Side-chain changes in a minibinder against an Endozoicomonas CheW-like domain-containing protein

Target sequence: MSTAHTSPFEALVELDARISQNAFEPPEKQTRVESWNGVGFTLNDQQFAVQIGEVTEILPVPSTTPLPGVHPWAKGVSNVRGRLLPIIDLGEFLGKTRDNRESANRIMIVEQGELSVGLIVDEVQGMVHFSTSQFSDAVPDQLFDEVKPFTVGQYHQDKDYLVFNTQLLVNDSRFLKAAKE

Starting binder (70 residues): DDDDEDDEDDKEKEEQFRAAFEKLEKIAKESGNPKQFRAFLRQLFRFFAGGMPPPMRRFFERFLRRYERQ

A model of the two together, with the target as the first chain:
Amino acid sequence: MSTAHTSPFEALVELDARISQNAFEPPEKQTRVESWNGVGFTLNDQQFAVQIGEVTEILPVPSTTPLPGVHPWAKGVSNVRGRLLPIIDLGEFLGKTRDNRESANRIMIVEQGELSVGLIVDEVQGMVHFSTSQFSDAVPDQLFDEVKPFTVGQYHQDKDYLVFNTQLLVNDSRFLKAAKE
Amino acid sequence: DDDDEDDEDDKEKEEQFRAAFEKLEKIAKESGNPKQFRAFLRQLFRFFAGGMPPPMRRFFERFLRRYERQ
């Protein structure tokens, strides 16, 4: 049985891991140290990271066409480069009320299988690079309950980055019930 | 036939829903990509169908079928 080579995302992660290891840490052993590469973003004053292959684009928040009868966190639909996308306010979905809607907010476009959505977040810091040795699967006890199902651990670096898993989000039953009853 | 339960509210919601979709359809036709609009409708149905009132769900399913044949 041949090992099928991985998706383009997995191949990119493997390549980036080799480059990042050589750029950030002196080699101490012959053993290869795996890297994790992603996008840092903030949500409700908490620092997150999402794996690089889960986010295809980061854009300013576009104007939306509202849909009637949906939860407030489902902002509507936007035309992004000729493609219609649902726009979801991730903070509101997780039960947090924003005090303002600043132009600094961004959408992260997430594609999982056939699903494509724009997730509004508070701020995006850009690329982040971690060694897998910086990973812990423990999450802070203070993390609010609504985000815990989507948080798979954290990386410890200059600060702690909570790892957000968009696969878990897009398969969540609440996320898939945007229409209000 | 007379559905007496909140007919006025349901009718208003159905009208708003129809108007929103007609607006989106116009945008999509101006882009000239009906395959992309069909894929979008399928995705949108996955996000909204779970809580959609039955009359609106039936409207949406009929609307989606119109594009599946293209």

Nothing was tested experimentally; all structures and effects on binding are model predictions.

1. F47S changed binder Phe47 in helix 2, whose contacts were unknown because the starting design, the initial reference, could not be placed reliably on the target. Once the change was in the sequence, predicted affinity was lower. The variant was also poorly placed, so no contact explained the loss.

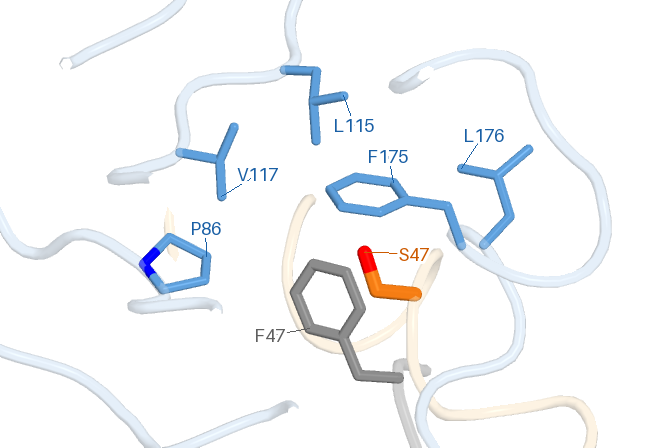
F47S near target Pro86, Leu115 and Phe175, with the old side chain gray, the new one orange and target residues blue. These views use one predicted model apiece and draw its polar contacts as dashes; a bond that most other predictions lack is treated as absent in the text.

2. I27M replaced Ile27 in helix 1, likewise without assignable contacts. According to the prediction, the variant bound better than the reference, and the change was kept. Met27 lay against target Asn79 and Leu84, which its longer, flexible side chain may have reached more easily.

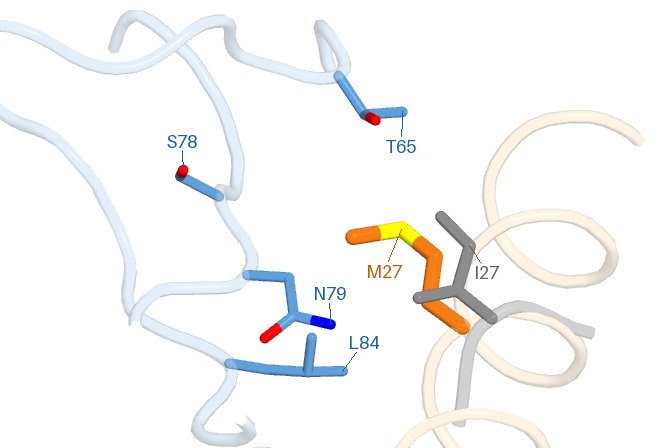
I27M with target Asn79 and Leu84.

3. F48N replaced a helix 2 ring that contacted target Leu67, Val70, Ala178 and Ala179. Against the reference, computed binding was far weaker. The binder no longer had a dependable placement, probably because a small polar amide could not cover this nonpolar patch.

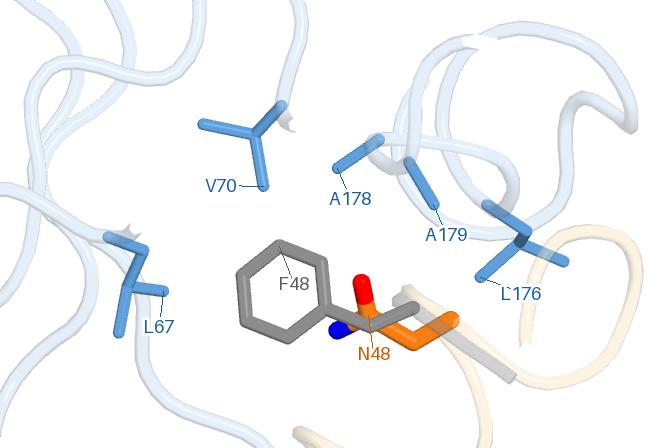
F48N with target Leu67, Val70, Ala178 and Ala179.

4. S31R and G51M were made together. Ser31 in helix 1 rested on target Gly82, and Gly51 in helix 2 grazed target Ala179, Lys180 and Glu181. With both in place, predicted binding fell sharply. The binding mode became uncertain; either larger side chain might have crowded the interface, but their effects were not separated.

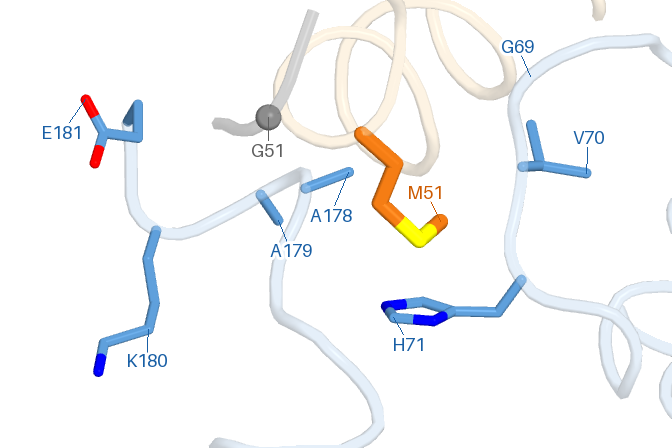
G51M with target Ala179, Lys180 and Glu181.

5. A20S added a hydroxyl to Ala20 in helix 1, which contacted target Pro68. Modelled affinity was lower after the change. No reliable complex emerged; serine, more polar and less helix-favoring than alanine, plausibly suited this spot beside a proline ring less well.

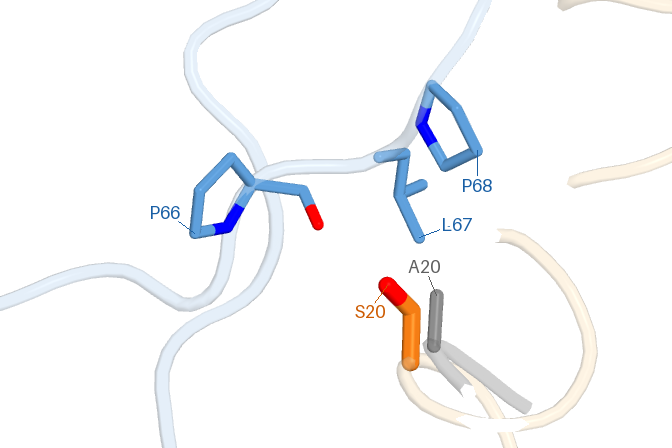
A20S laid onto the earlier design's pose, with target Pro66, Leu67 and Pro68.

6. L24F enlarged Leu24 in helix 1, which contacted target Val77. The variant was predicted to bind better and became the reference. Phe24 retained Val77 and added target Thr65 and Leu67, suggesting that the ring filled the space between loop and strand more completely. Binder Phe21 also gained target Leu67, Phe47 gained target Ile88, and Ala49 formed a backbone hydrogen bond with target Leu176, although Gln36 and Phe40 lost contacts.

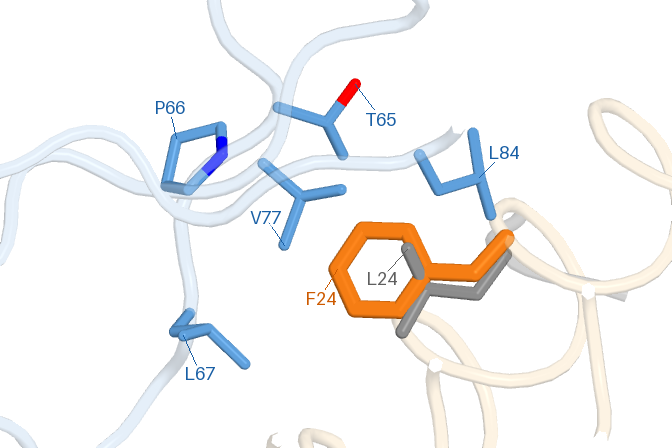
L24F with target Thr65, Leu67 and Val77.

7. F37I altered Phe37 in helix 2, which lay against target Leu84. Relative to the reference, predicted binding was weaker. Ile37 only brushed Leu84, and the backbone hydrogen bonds from binder Ala49 and Gly50 to target Leu176 disappeared, despite new bonds from Gln36. The shorter, branched side chain probably lacked the ring's reach.

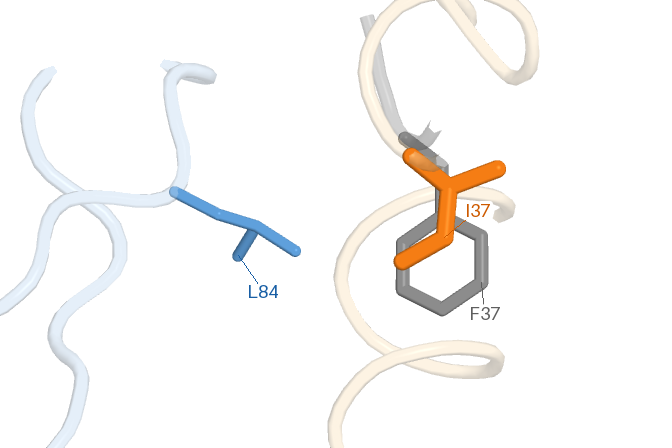
F37I with target Leu84.

8. F47A removed the ring of Phe47, which contacted target Ile88, Phe175 and Ala178. With this change in place, computed binding stayed about level, and the reference was retained. Ala47 kept only the backbone hydrogen bond to Ala178, while binder Gln36 gained a bond to the backbone of target Leu84. The ring thus seemed dispensable in this pose; the earlier loss with serine might have reflected polarity or poorer helix formation, though the background differed.

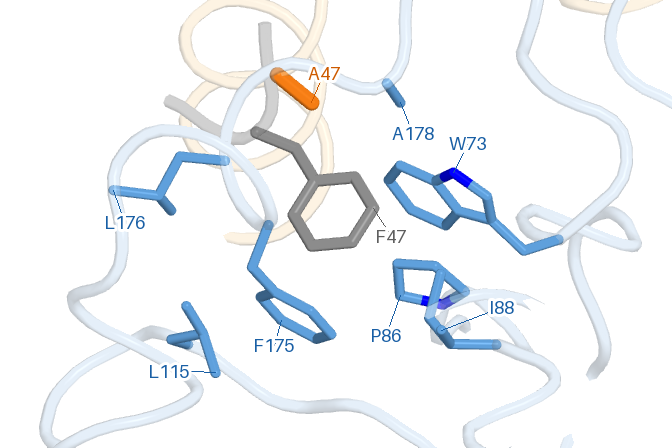
F47A with target Ile88, Phe175 and Ala178.

9. A20G and M56L combined changes at Ala20, next to target Pro68, and Met56 in helix 3, which touched target Gly69 and Ala179. Once both were present, predicted affinity was much lower. Neither new residue held a lasting target contact, and binder Lys23 and Phe47 lost target Thr65 and Ile88, respectively. Shortening both side chains may have loosened the hold on the target's Pro68–Gly69 loop.

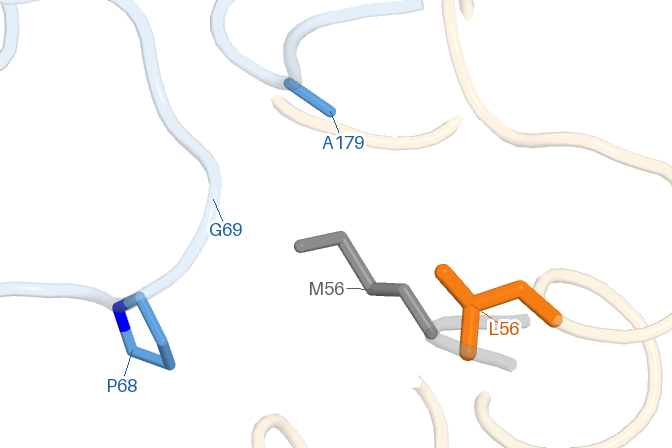
M56L with target Pro68, Gly69 and Ala179.

10. F40L and L44R both lay in helix 2, where Phe40 contacted target Val77 and Leu84, and Leu44 contacted target Leu67. The prediction had this variant binding far worse than the reference. Its position on the target was unresolved. A charge in a hydrophobic patch was a likely cause, but the lost ring could also have mattered.

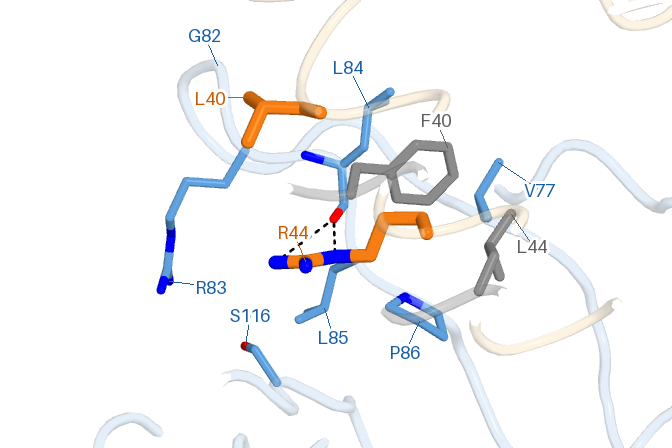
F40L and L44R with target Val77, Leu84 and Pro86.

11. A20G, now alone, removed the methyl group that met target Pro68. Compared with the reference, modelled binding was weaker. Gly20 made only marginal contact with Pro68. As with serine, the likely costs were poorer nonpolar contact and a less stable helix. The larger loss in variant 9 suggested that M56L had added a penalty there.

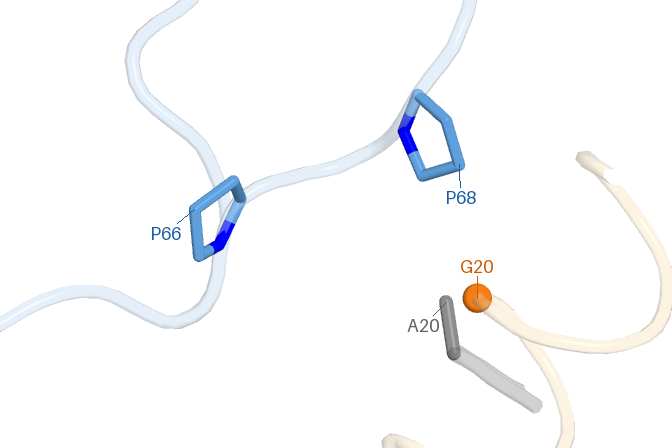
A20G with target Pro66 and Pro68.

12. A20E and M56F again altered the residues facing target Pro68 (Ala20) and target Gly69 and Ala179 (Met56). With the pair in place, predicted binding fell steeply. The model could not settle on a complex. A carboxylate beside proline or a rigid ring against the loop might have fitted badly; neither was tested alone.

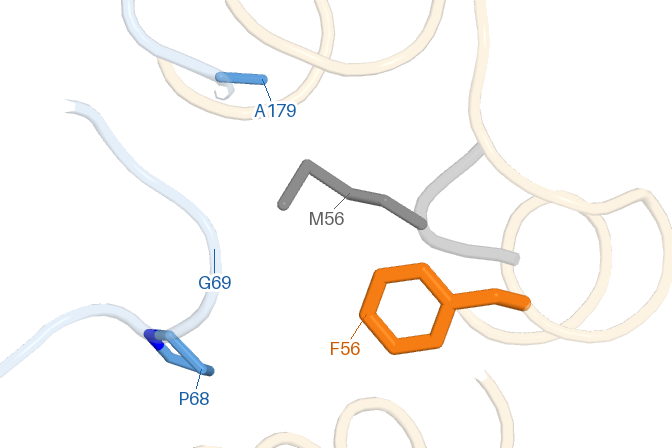
M56F laid onto the earlier design's pose, with target Pro68, Gly69 and Ala179.

13. R46H and G51Q changed helix 2, where Arg46 lightly touched target Glu114 and Leu176, and Gly51 grazed target Lys177 and Ala179. Once both were introduced, predicted affinity was far higher, and the variant became the reference. The pose shifted. His46 lay against target Leu115 and Phe175 and hydrogen-bonded to the backbones of target Val170 and Leu176. Gln51 contacted target Val70, His71 and Trp73 and bonded to the His71 backbone. Binder Phe17 gained target Leu67 and Lys23 bonded to target Thr65, while Ala20 left Pro68. Both new residues combined close packing with hydrogen bonding, a plausible source of the gain, but neither could be credited alone.

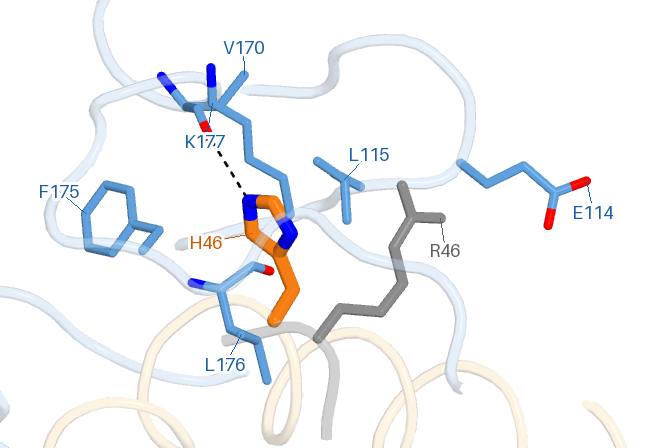
R46H with target Leu115, Val170, Phe175 and Leu176.

14. F48V shrank Phe48, by then nestled among target Leu67, Trp73, Ala74, Gly76, Pro86 and Ile88. According to the model, the variant bound far worse than the reference. The pose moved, Val48 reached only target Val70, and binder Phe17, Phe21 and Lys23 lost their contacts with target Leu67 or Thr65. Since both asparagine and valine were costly, the position appeared to need bulk as well as hydrophobicity.

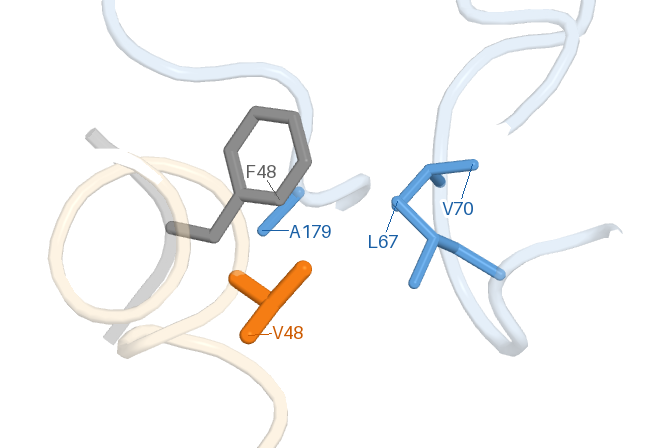
F48V with target Leu67, Val70 and Ala179, the old binder laid onto the new pose.

15. A28M lengthened Ala28 in helix 1, which had no persistent target contact. Predicted binding was roughly equivalent to that of the reference, and the change was not kept. Met28 also stayed clear of the target, which probably explained the neutral result, although binder Phe40 lost target Pro86.

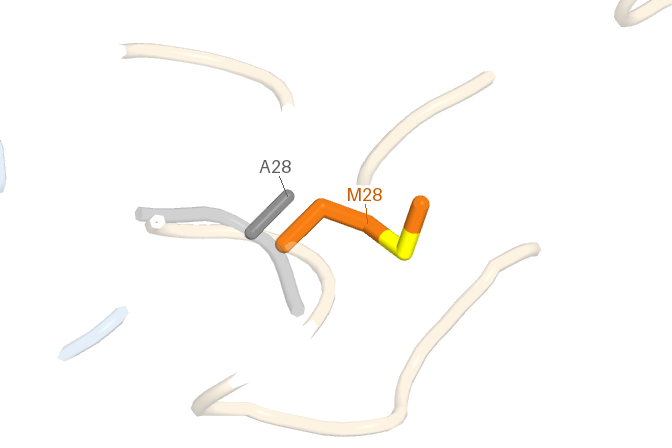
A28M, with no target residue close enough to be drawn.

The best design overall was variant 13, carrying L24F, I27M, R46H and G51Q. It was predicted to bind far better than the starting design, with a confidently modelled interface.

Final binder: DDDDEDDEDDKEKEEQFRAAFEKFEKMAKESGNPKQFRAFLRQLFHFFAGQMPPPMRRFFERFLRRYERQ

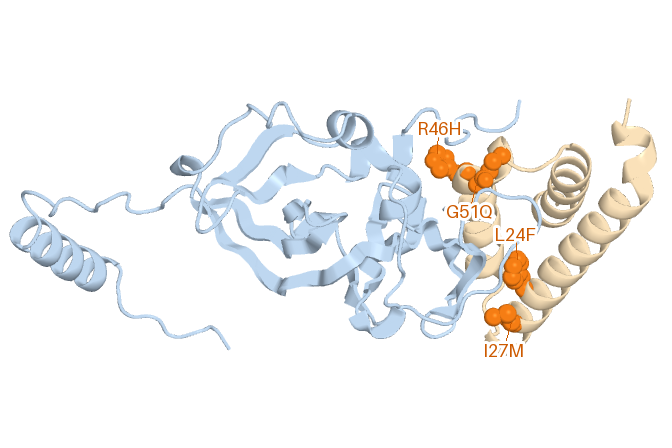
The final complex, with the target pale blue, the binder pale orange and side chains differing from the start as orange spheres.

The predictions favored broad nonpolar coverage of the target surface around Leu67, Val77, Leu84 and Pro86. On the binder, this meant a large ring at 48, phenylalanine at 24 and 37, and flexible methionine at 27. Phe40 and Leu44 supported this patch but were changed only together. At its edges, the His46 and Gln51 pair was favored, offering hydrogen bonds to the target backbone. Alanine was preferred at 20 and the ring at 47 was dispensable, although both findings preceded the pose shift. The predictions argued against shrinking Phe48 or Phe37, placing polar or charged groups against the hydrophobic patch, and introducing glycine or serine at 20; added bulk at 28, away from the target, offered no gain.